Scientist: The target is an ATP-dependent DNA helicase, or one domain of it: MAAFKTFLVETMIDNFMAKISSCQTIDGLEELEKYYDKRVKEVELKSSDDIAIRDALAGKRSEFEGDDEEQEEEF

The starting nanobody, numbered sequentially along its chain, is: QLQLVESGGGLVQAGGSLRLSCTASGSTDFMGWFRQGPGKEREFVAVIDTDLGGTYYVDSVKGRFTISRDNAKNTLYLQMNSLKSEDTAVYYCAAIGLSGGTIYVYWGKGTRVTVSS

A model of the two together, with the target as the first chain:
């Protein structure tokens, strides 16, 4: 089971990275973020994998929100 | 209690096709098919991520087998085409969960597939 767990985690990471890369909407991105927050609690990721995934999510979010300067405060 | 009921196994000539079905009483993070051939250990065949829909196959079945899932019926399928004698095995539906860093697998009873030359 340990070897199969490693296989599933690696497969999940590959599929998830592909989903991030192909994501076309902010709503889709938010669903991917929710999925990752759930899954990261359920698996032991290498630090490098976690960093790569979080960077990919943040980068995709930046694409949808643009490269604007810091947003002004809203109350 | 997660329950899995397989169907669709049988005897088929090489080059033929079969479609396996598995009805599940619930959902897990992944669902898939494993098989156990005569004198062999149970081996992975195909898996689908039930949230994202991503699929993965063992190399020996790529291009011949297709895993899919009907969410409305909570049913997992394995379409097996271009069957070969080495595909002869008992095929098991599996529901696969991850919790607390541990993998849990719920197995069906299996359905026999025999591929004759």
């Amino acid at each position: 089971m340990a070897a199969f767990k490693t296989f599933l985690v690696e497969t999940m990471i590959d599929n998830f990275m592909a989903k991030i890369s192909s994501c076309q909407t902010i709503d889709g991105l938010e669903e991917l973020e929710k999925y990752y927050d759930k899954r990261v609690k359920e698996v032991e990721l290498k630090s490098s994998d976690d960093i790569a995934i979080r960077d990919a999510l943040a980068g995709k979010r930046s694409e949808f929100e643009g490269d604007d300067e810091e947003q002004e405060e809203e109350f | 209690q997660l329950q899995l009921v397989e169907s669709g196994g049988g005897l088929v000539q090489a080059g033929g096709s079969l479609r396996l079905s598995c009805t599940a009483s619930g959902s897990t993070d992944f669902m898939g098919w494993f098989r156990q051939g005569p004198g062999k250990e149970r081996e992975f065949v195909a898996v689908i991520d039930t949230d994202l829909g991503g699929t993965y196959y063992v190399d020996s079945v790529k291009g011949r087998f297709t895993i899919s899932r009907d969410n409305a019926k909570n049913t997992l399928y394995l379409q097996m085409n271009s069957l070969k004698s080495e595909d002869t095995a008992v095929y098991y539906c599996a529901a696969i969960g991850l919790s607390g860093g541990t993998i849990y697998v719920y197995w069906g009873k299996g359905t026999r597939v025999t591929v004759s030359s």

Colleague: All structures and effects on binding here are computed predictions, not measurements.

Scientist: In the first round, is the binder mutation set Phe30→Met + Asp49→Leu + Leu52→Asp predicted to strengthen or weaken binding?

Colleague: It is predicted to weaken it. Originally, Phe30 rests on target Leu8 and Met12, and Leu52 on target Phe16, Lys19 and Tyr35. The variant has no reliable pose, though a charged aspartate plausibly suits that largely aromatic patch poorly.

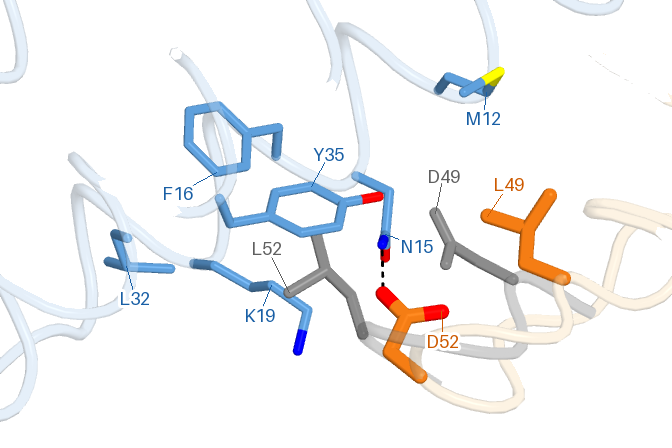
Leu52→Asp and Asp49→Leu near target Phe16, Lys19 and Tyr35, with old side chains gray, new ones orange and target residues blue. Dashes in these pictures mark polar contacts in a single prediction; some don't hold up in repeat predictions, and the text doesn't count them.

Scientist: With Phe30→Leu + Asp51→Ser + Tyr56→Trp, would the binder hold on more or less firmly?

Colleague: Less firmly, by prediction, and its placement is uncertain. Serine cannot keep Asp51's salt bridge to target Arg39, and tryptophan may fit target Phe7 and Thr11 less well than Tyr56, but these effects aren't separated.

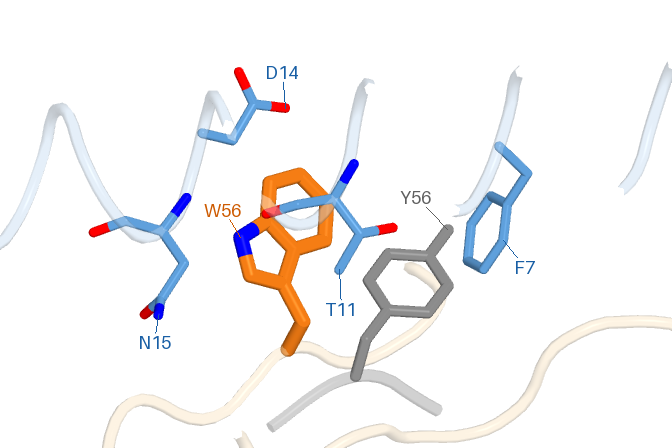
Tyr56→Trp beside target Phe7, Thr11 and Asn15.

Scientist: What does Asp51→Tyr + Leu98→Arg + Ile103→Leu do to affinity?

Colleague: It lowers predicted affinity, so the starting design remains the baseline. No dependable pose emerges. Arginine puts a charge where Leu98 meets target Val43, which may spoil a hydrophobic contact.

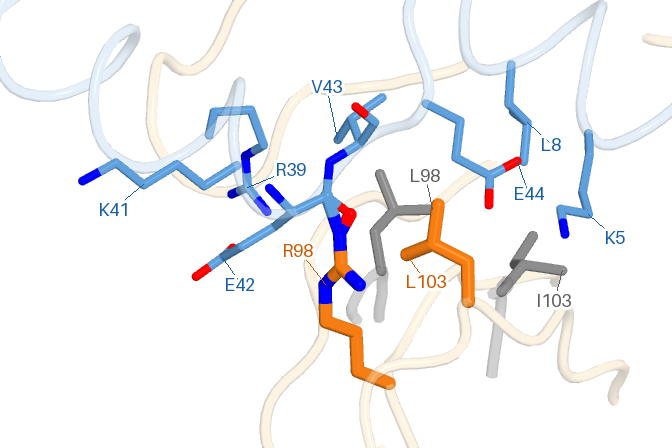
Ile103→Leu and Leu98→Arg near target Lys5, Leu8 and Val43.

Scientist: After Phe30→Tyr + Asp49→Leu + Ser99→Arg, how well does it bind?

Colleague: Better, the model suggests, and this becomes the baseline. Tyr30 keeps the ring against target Leu8 and Met12 and adds a hydrogen bond to that leucine's backbone. Asp49 only grazed target Tyr35, whereas Leu49 lies against target Met12 and Asn15. Position 99 just brushes target Glu42 either way. The added bond and packing may both help.

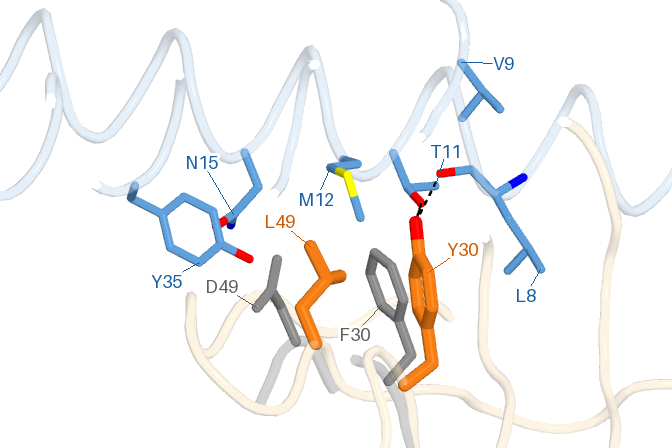
Phe30→Tyr and Asp49→Leu with target Leu8, Met12 and Asn15.

Scientist: Explain what Val47→Thr + Asp51→Glu + Tyr56→Trp does to binding.

Colleague: It greatly impairs predicted binding, leaving no trustworthy pose. In the baseline, Val47 hardly reaches target Phe7, while Asp51 pairs with target Arg39 and Tyr56 covers target Phe7 and Thr11. Enlarging those two side chains may disturb their fit.

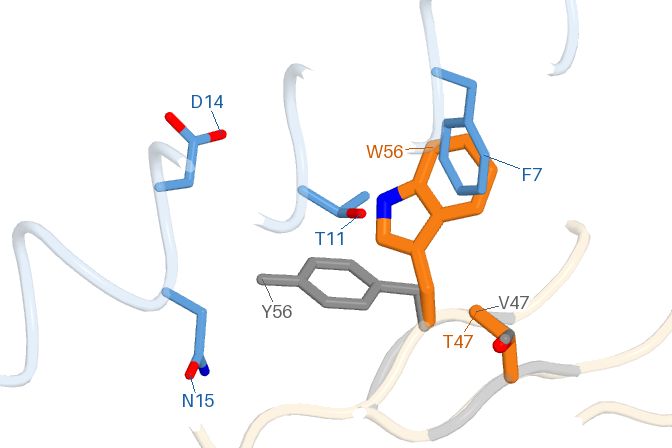
Tyr56→Trp and Val47→Thr, overlaid on the earlier pose, near target Phe7 and Thr11.

Scientist: Is Asp29→Glu + Leu49→Val + Arg99→Lys good or bad news for binding?

Colleague: Very bad news, as modelled. Each mutation keeps its chemical class but changes reach, which could matter for Asp29's salt bridge to target Arg39 or Leu49's packing. Without a credible pose, that remains a guess.

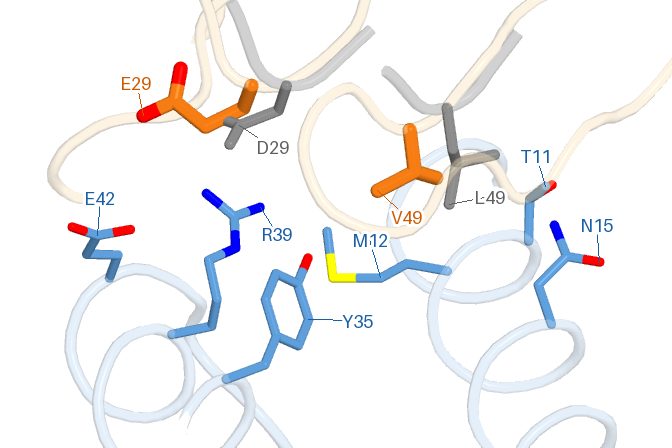
Leu49→Val and Asp29→Glu near target Met12, Asn15 and Arg39.

Scientist: Does Asp51→Val + Ile103→Leu + Val105→Ile strengthen or weaken binding?

Colleague: It is predicted to strengthen it, and all three carry forward. Val51 stays against target Tyr35 but gives up the salt bridge. Leu103 only skims target Phe4, Lys5 and Leu8, where isoleucine packed, and position 105 has no stable contact before or after. Binder Gly101 gains a backbone hydrogen bond with target Glu42, but the contacts don't clearly explain the improvement.

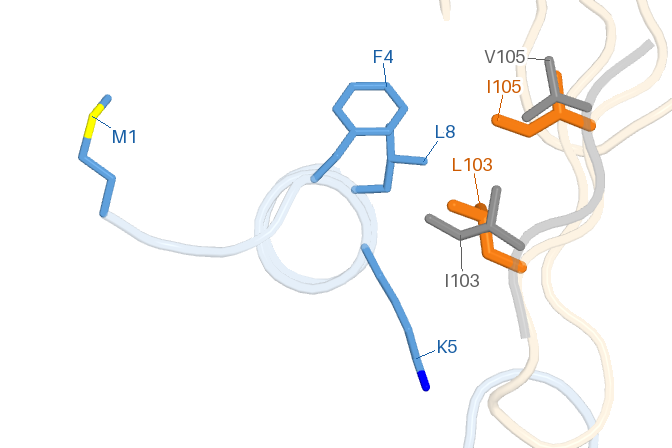
Ile103→Leu and Val105→Ile with target Met1, Phe4, Lys5 and Leu8.

Scientist: Would Leu98→Phe make the binder hold on more or less firmly?

Colleague: More firmly, by prediction, giving a new baseline. Leucine touched target Lys5 and Val43. Phenylalanine keeps those and the backbone hydrogen bond to target Arg39, and also reaches target Leu8, Val9 and Glu42. This lone mutation earns the credit, probably because the ring fills a largely hydrophobic space between helices.

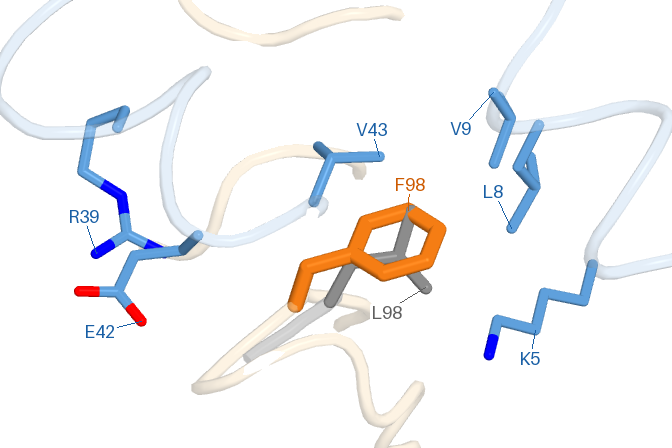
Leu98→Phe among target Lys5, Leu8, Val9 and Val43.

Scientist: What does Thr50→Val do to affinity?

Colleague: It lowers computed affinity. Neither residue makes lasting contact with the target, so the interface doesn't explain the loss.

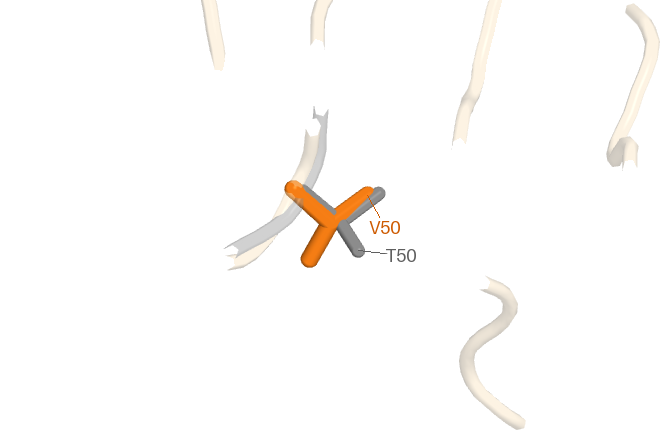
Thr50→Val, with no target residue close enough to draw.

Scientist: Explain how Leu103→Trp affects binding.

Colleague: It severely impairs modelled binding. Tryptophan retains leucine's contacts with target Lys5 and Leu8 and adds target Val43, but binder Phe98 loses its hold on that same lysine and leucine. The bulky ring seems to crowd out a useful neighbour.

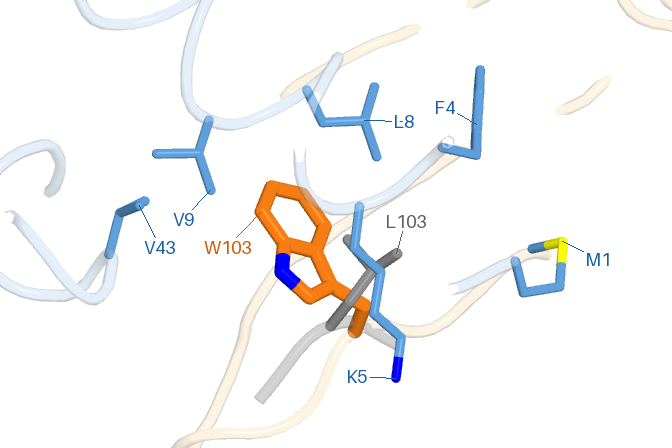
Leu103→Trp beside target Lys5, Leu8 and Val43.

Scientist: After Tyr30→Asn, how well does it bind?

Colleague: Far less well, the prediction says. Asparagine still touches target Leu8, but loses tyrosine's packing against target Met12 and its hydrogen bonds to target Thr11 and the Leu8 backbone. It is probably too short to do the ring's job.

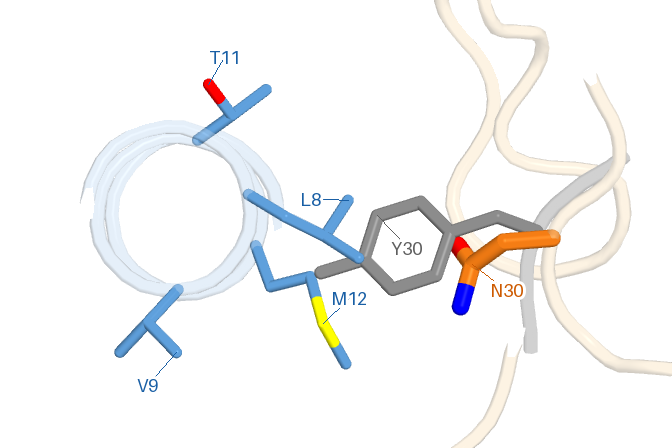
Tyr30→Asn near target Leu8, Thr11 and Met12.

Scientist: Is Thr28→Ser + Gly100→Arg good or bad news?

Colleague: Good news for predicted binding, and both join the baseline. Position 28 makes no persistent contact either way. Arg100 keeps glycine's backbone hydrogen bond to target Glu42 and adds one between the two backbones. That hints at loop shape more than charge pairing, though neither mutation is isolated.

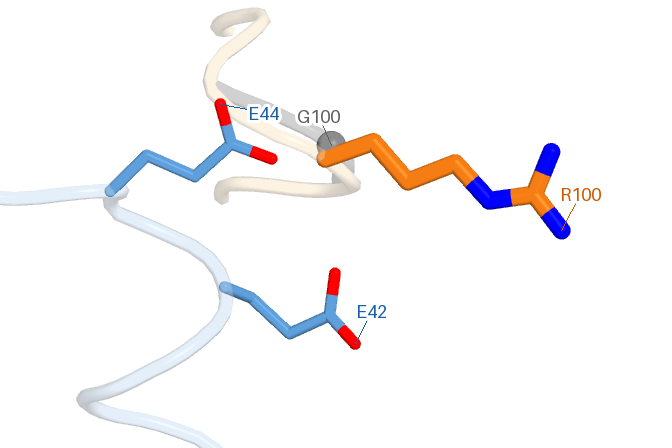
Gly100→Arg beside target Glu42 and Glu44.

Scientist: Is Leu49→Asn + Phe98→Leu + Arg99→Ser expected to strengthen or weaken binding?

Colleague: It is expected to weaken it sharply, and the binder shifts position. Asn49 trades packing against target Thr11 and Asn15 for a hydrogen bond to the latter. Leu98 meets only target Val9 and Met12, and Ser99 loses a faint touch on target Glu42. Binder Asp29 switches its salt bridge from target Arg39 to Lys19. Losing nonpolar bulk may unseat the binder.

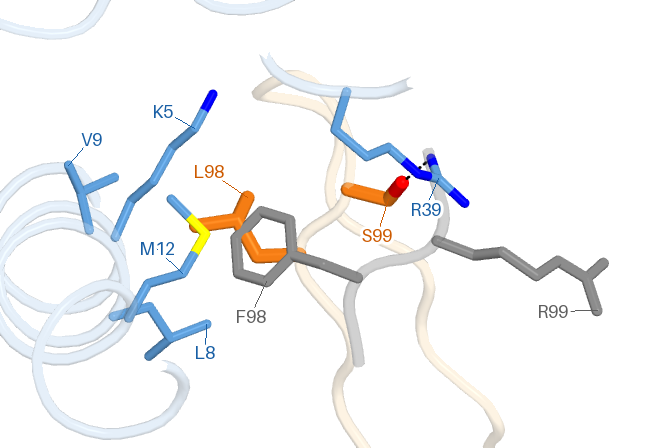
Phe98→Leu and Arg99→Ser, with the old binder overlaid on the new pose, near target Val9, Met12 and Arg39.

Scientist: With Leu49→Phe + Arg99→His, would it hold on more or less firmly?

Colleague: Much less firmly, as computed. Phe49 adds target Leu8 and Met12 to leucine's contacts, while His99, like arginine, merely grazes target Glu42. However, binder Tyr30 and Gly54 lose their hydrogen bonds to target Leu8 and Asn15, respectively. The larger ring at 49 may displace them.

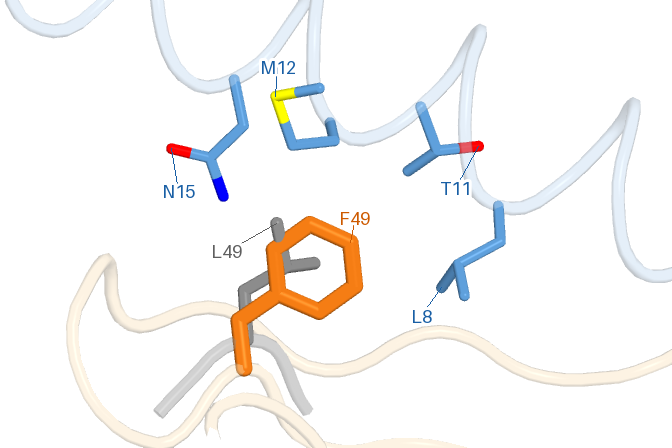
Leu49→Phe among target Leu8, Thr11, Met12 and Asn15.

Scientist: What does Val51→Asp + Arg100→Gly do to affinity?

Colleague: Nothing meaningful; predicted affinity holds steady and the baseline stays. Asp51 leans on target Tyr35 as valine does, and Gly100 still bonds to target Glu42, though no longer backbone to backbone. Neither Val51 nor Arg100 looks essential, unless the two effects cancel.

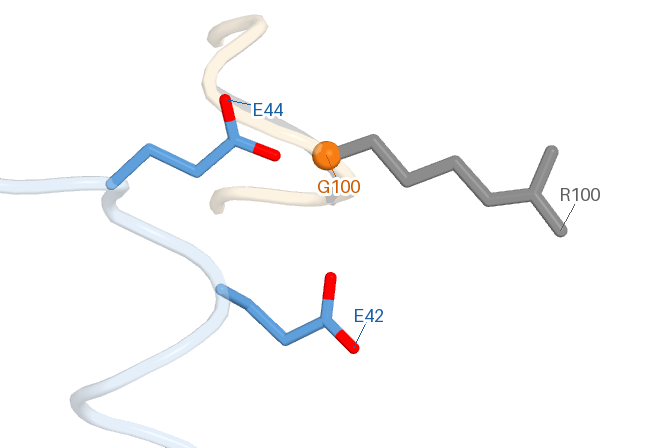
Arg100→Gly beside target Glu42 and Glu44.

Scientist: Explain what Leu52→Phe does to binding.

Colleague: It strongly impairs predicted binding. Phenylalanine keeps leucine's contacts with target Asn15, Phe16 and Tyr35 and adds target Lys19, so the contacts don't account for the drop. Perhaps a rigid ring fits this patch less comfortably.

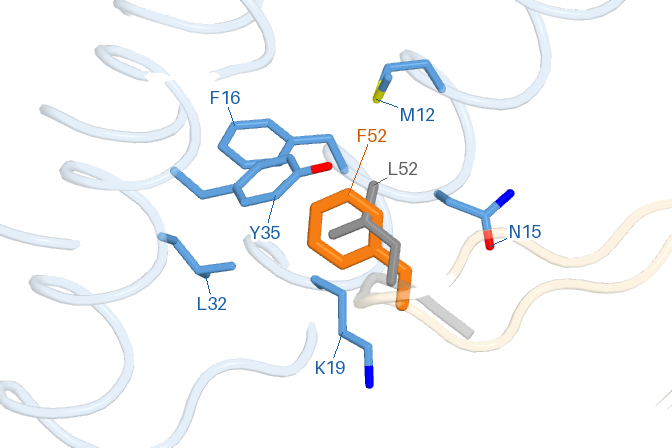
Leu52→Phe among target Asn15, Phe16, Lys19 and Tyr35.

Scientist: After Asp29→Trp + Phe98→Asp + Leu103→Trp, how well does it bind?

Colleague: Far less well, by prediction, and it cannot be placed reliably. The mutations remove the charge that pairs with target Arg39, put an acid in the hydrophobic site by target Leu8 and Val43, and repeat the unfavorable tryptophan at 103. Any of these could contribute.

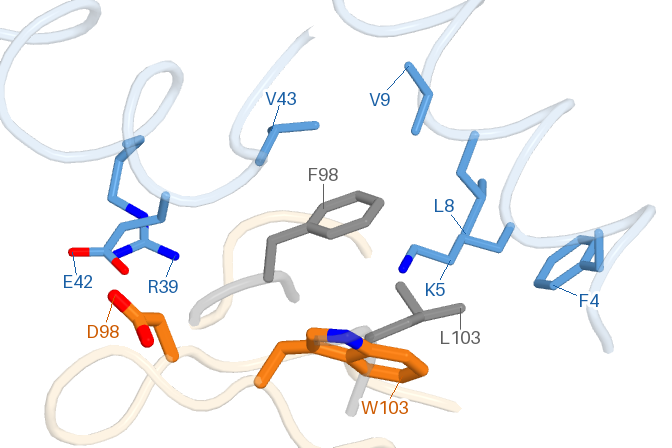
Phe98→Asp and Leu103→Trp, overlaid on the earlier pose, near target Lys5, Leu8 and Val43.

Scientist: Which design is best overall?

Colleague: The baseline carrying Thr28→Ser + Phe30→Tyr + Asp49→Leu + Asp51→Val + Leu98→Phe + Ser99→Arg + Gly100→Arg + Ile103→Leu + Val105→Ile. It has a confidently modelled interface and is predicted to bind far better than the start.

Its sequence is: QLQLVESGGGLVQAGGSLRLSCTASGSSDYMGWFRQGPGKEREFVAVILTVLGGTYYVDSVKGRFTISRDNAKNTLYLQMNSLKSEDTAVYYCAAIGFRRGTLYIYWGKGTRVTVSS

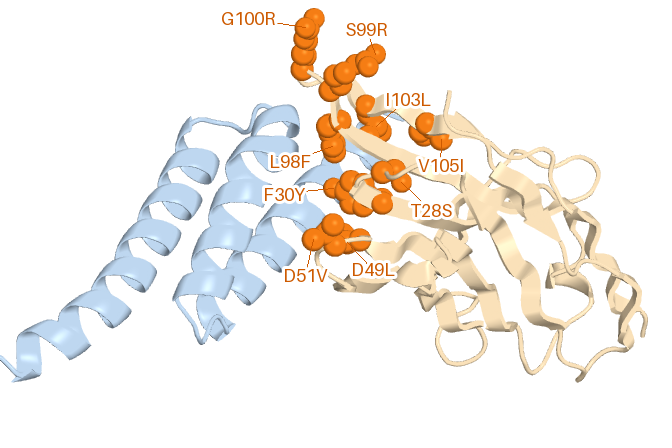
The whole final complex, with the target pale blue, the binder pale orange and side chains that differ from the start as orange spheres.

Scientist: What does this target want from a binder?

Colleague: The predictions favor well-fitted hydrophobic packing across its helices, supported by hydrogen bonds. The clearest cases are two aromatic binder residues: Phe98, spanning target Lys5, Leu8, Val9, Glu42 and Val43, and Tyr30, which covers target Leu8 and Met12 while bonding to the backbone. Medium-sized leucines are favored at binder positions 49, 52 and 103.

Around these, binder Phe34, Phe44 and Ile96 surround target Phe4, though none is varied, and binder Tyr56 lies on target Phe7 and Thr11. Binder Asp29 pairs with target Arg39, and the backbone at binder positions 100 and 101 bonds to target Glu42. Binder position 51 appears to accept valine or aspartate.

The predictions disfavor small polar or charged replacements at the main packing sites, valine in place of binder Thr50, and larger rings at 52, 103 and probably 49. Those rings touch more of the target yet fare much worse, so extra bulk is favored only where it fits without costing neighbours their contacts.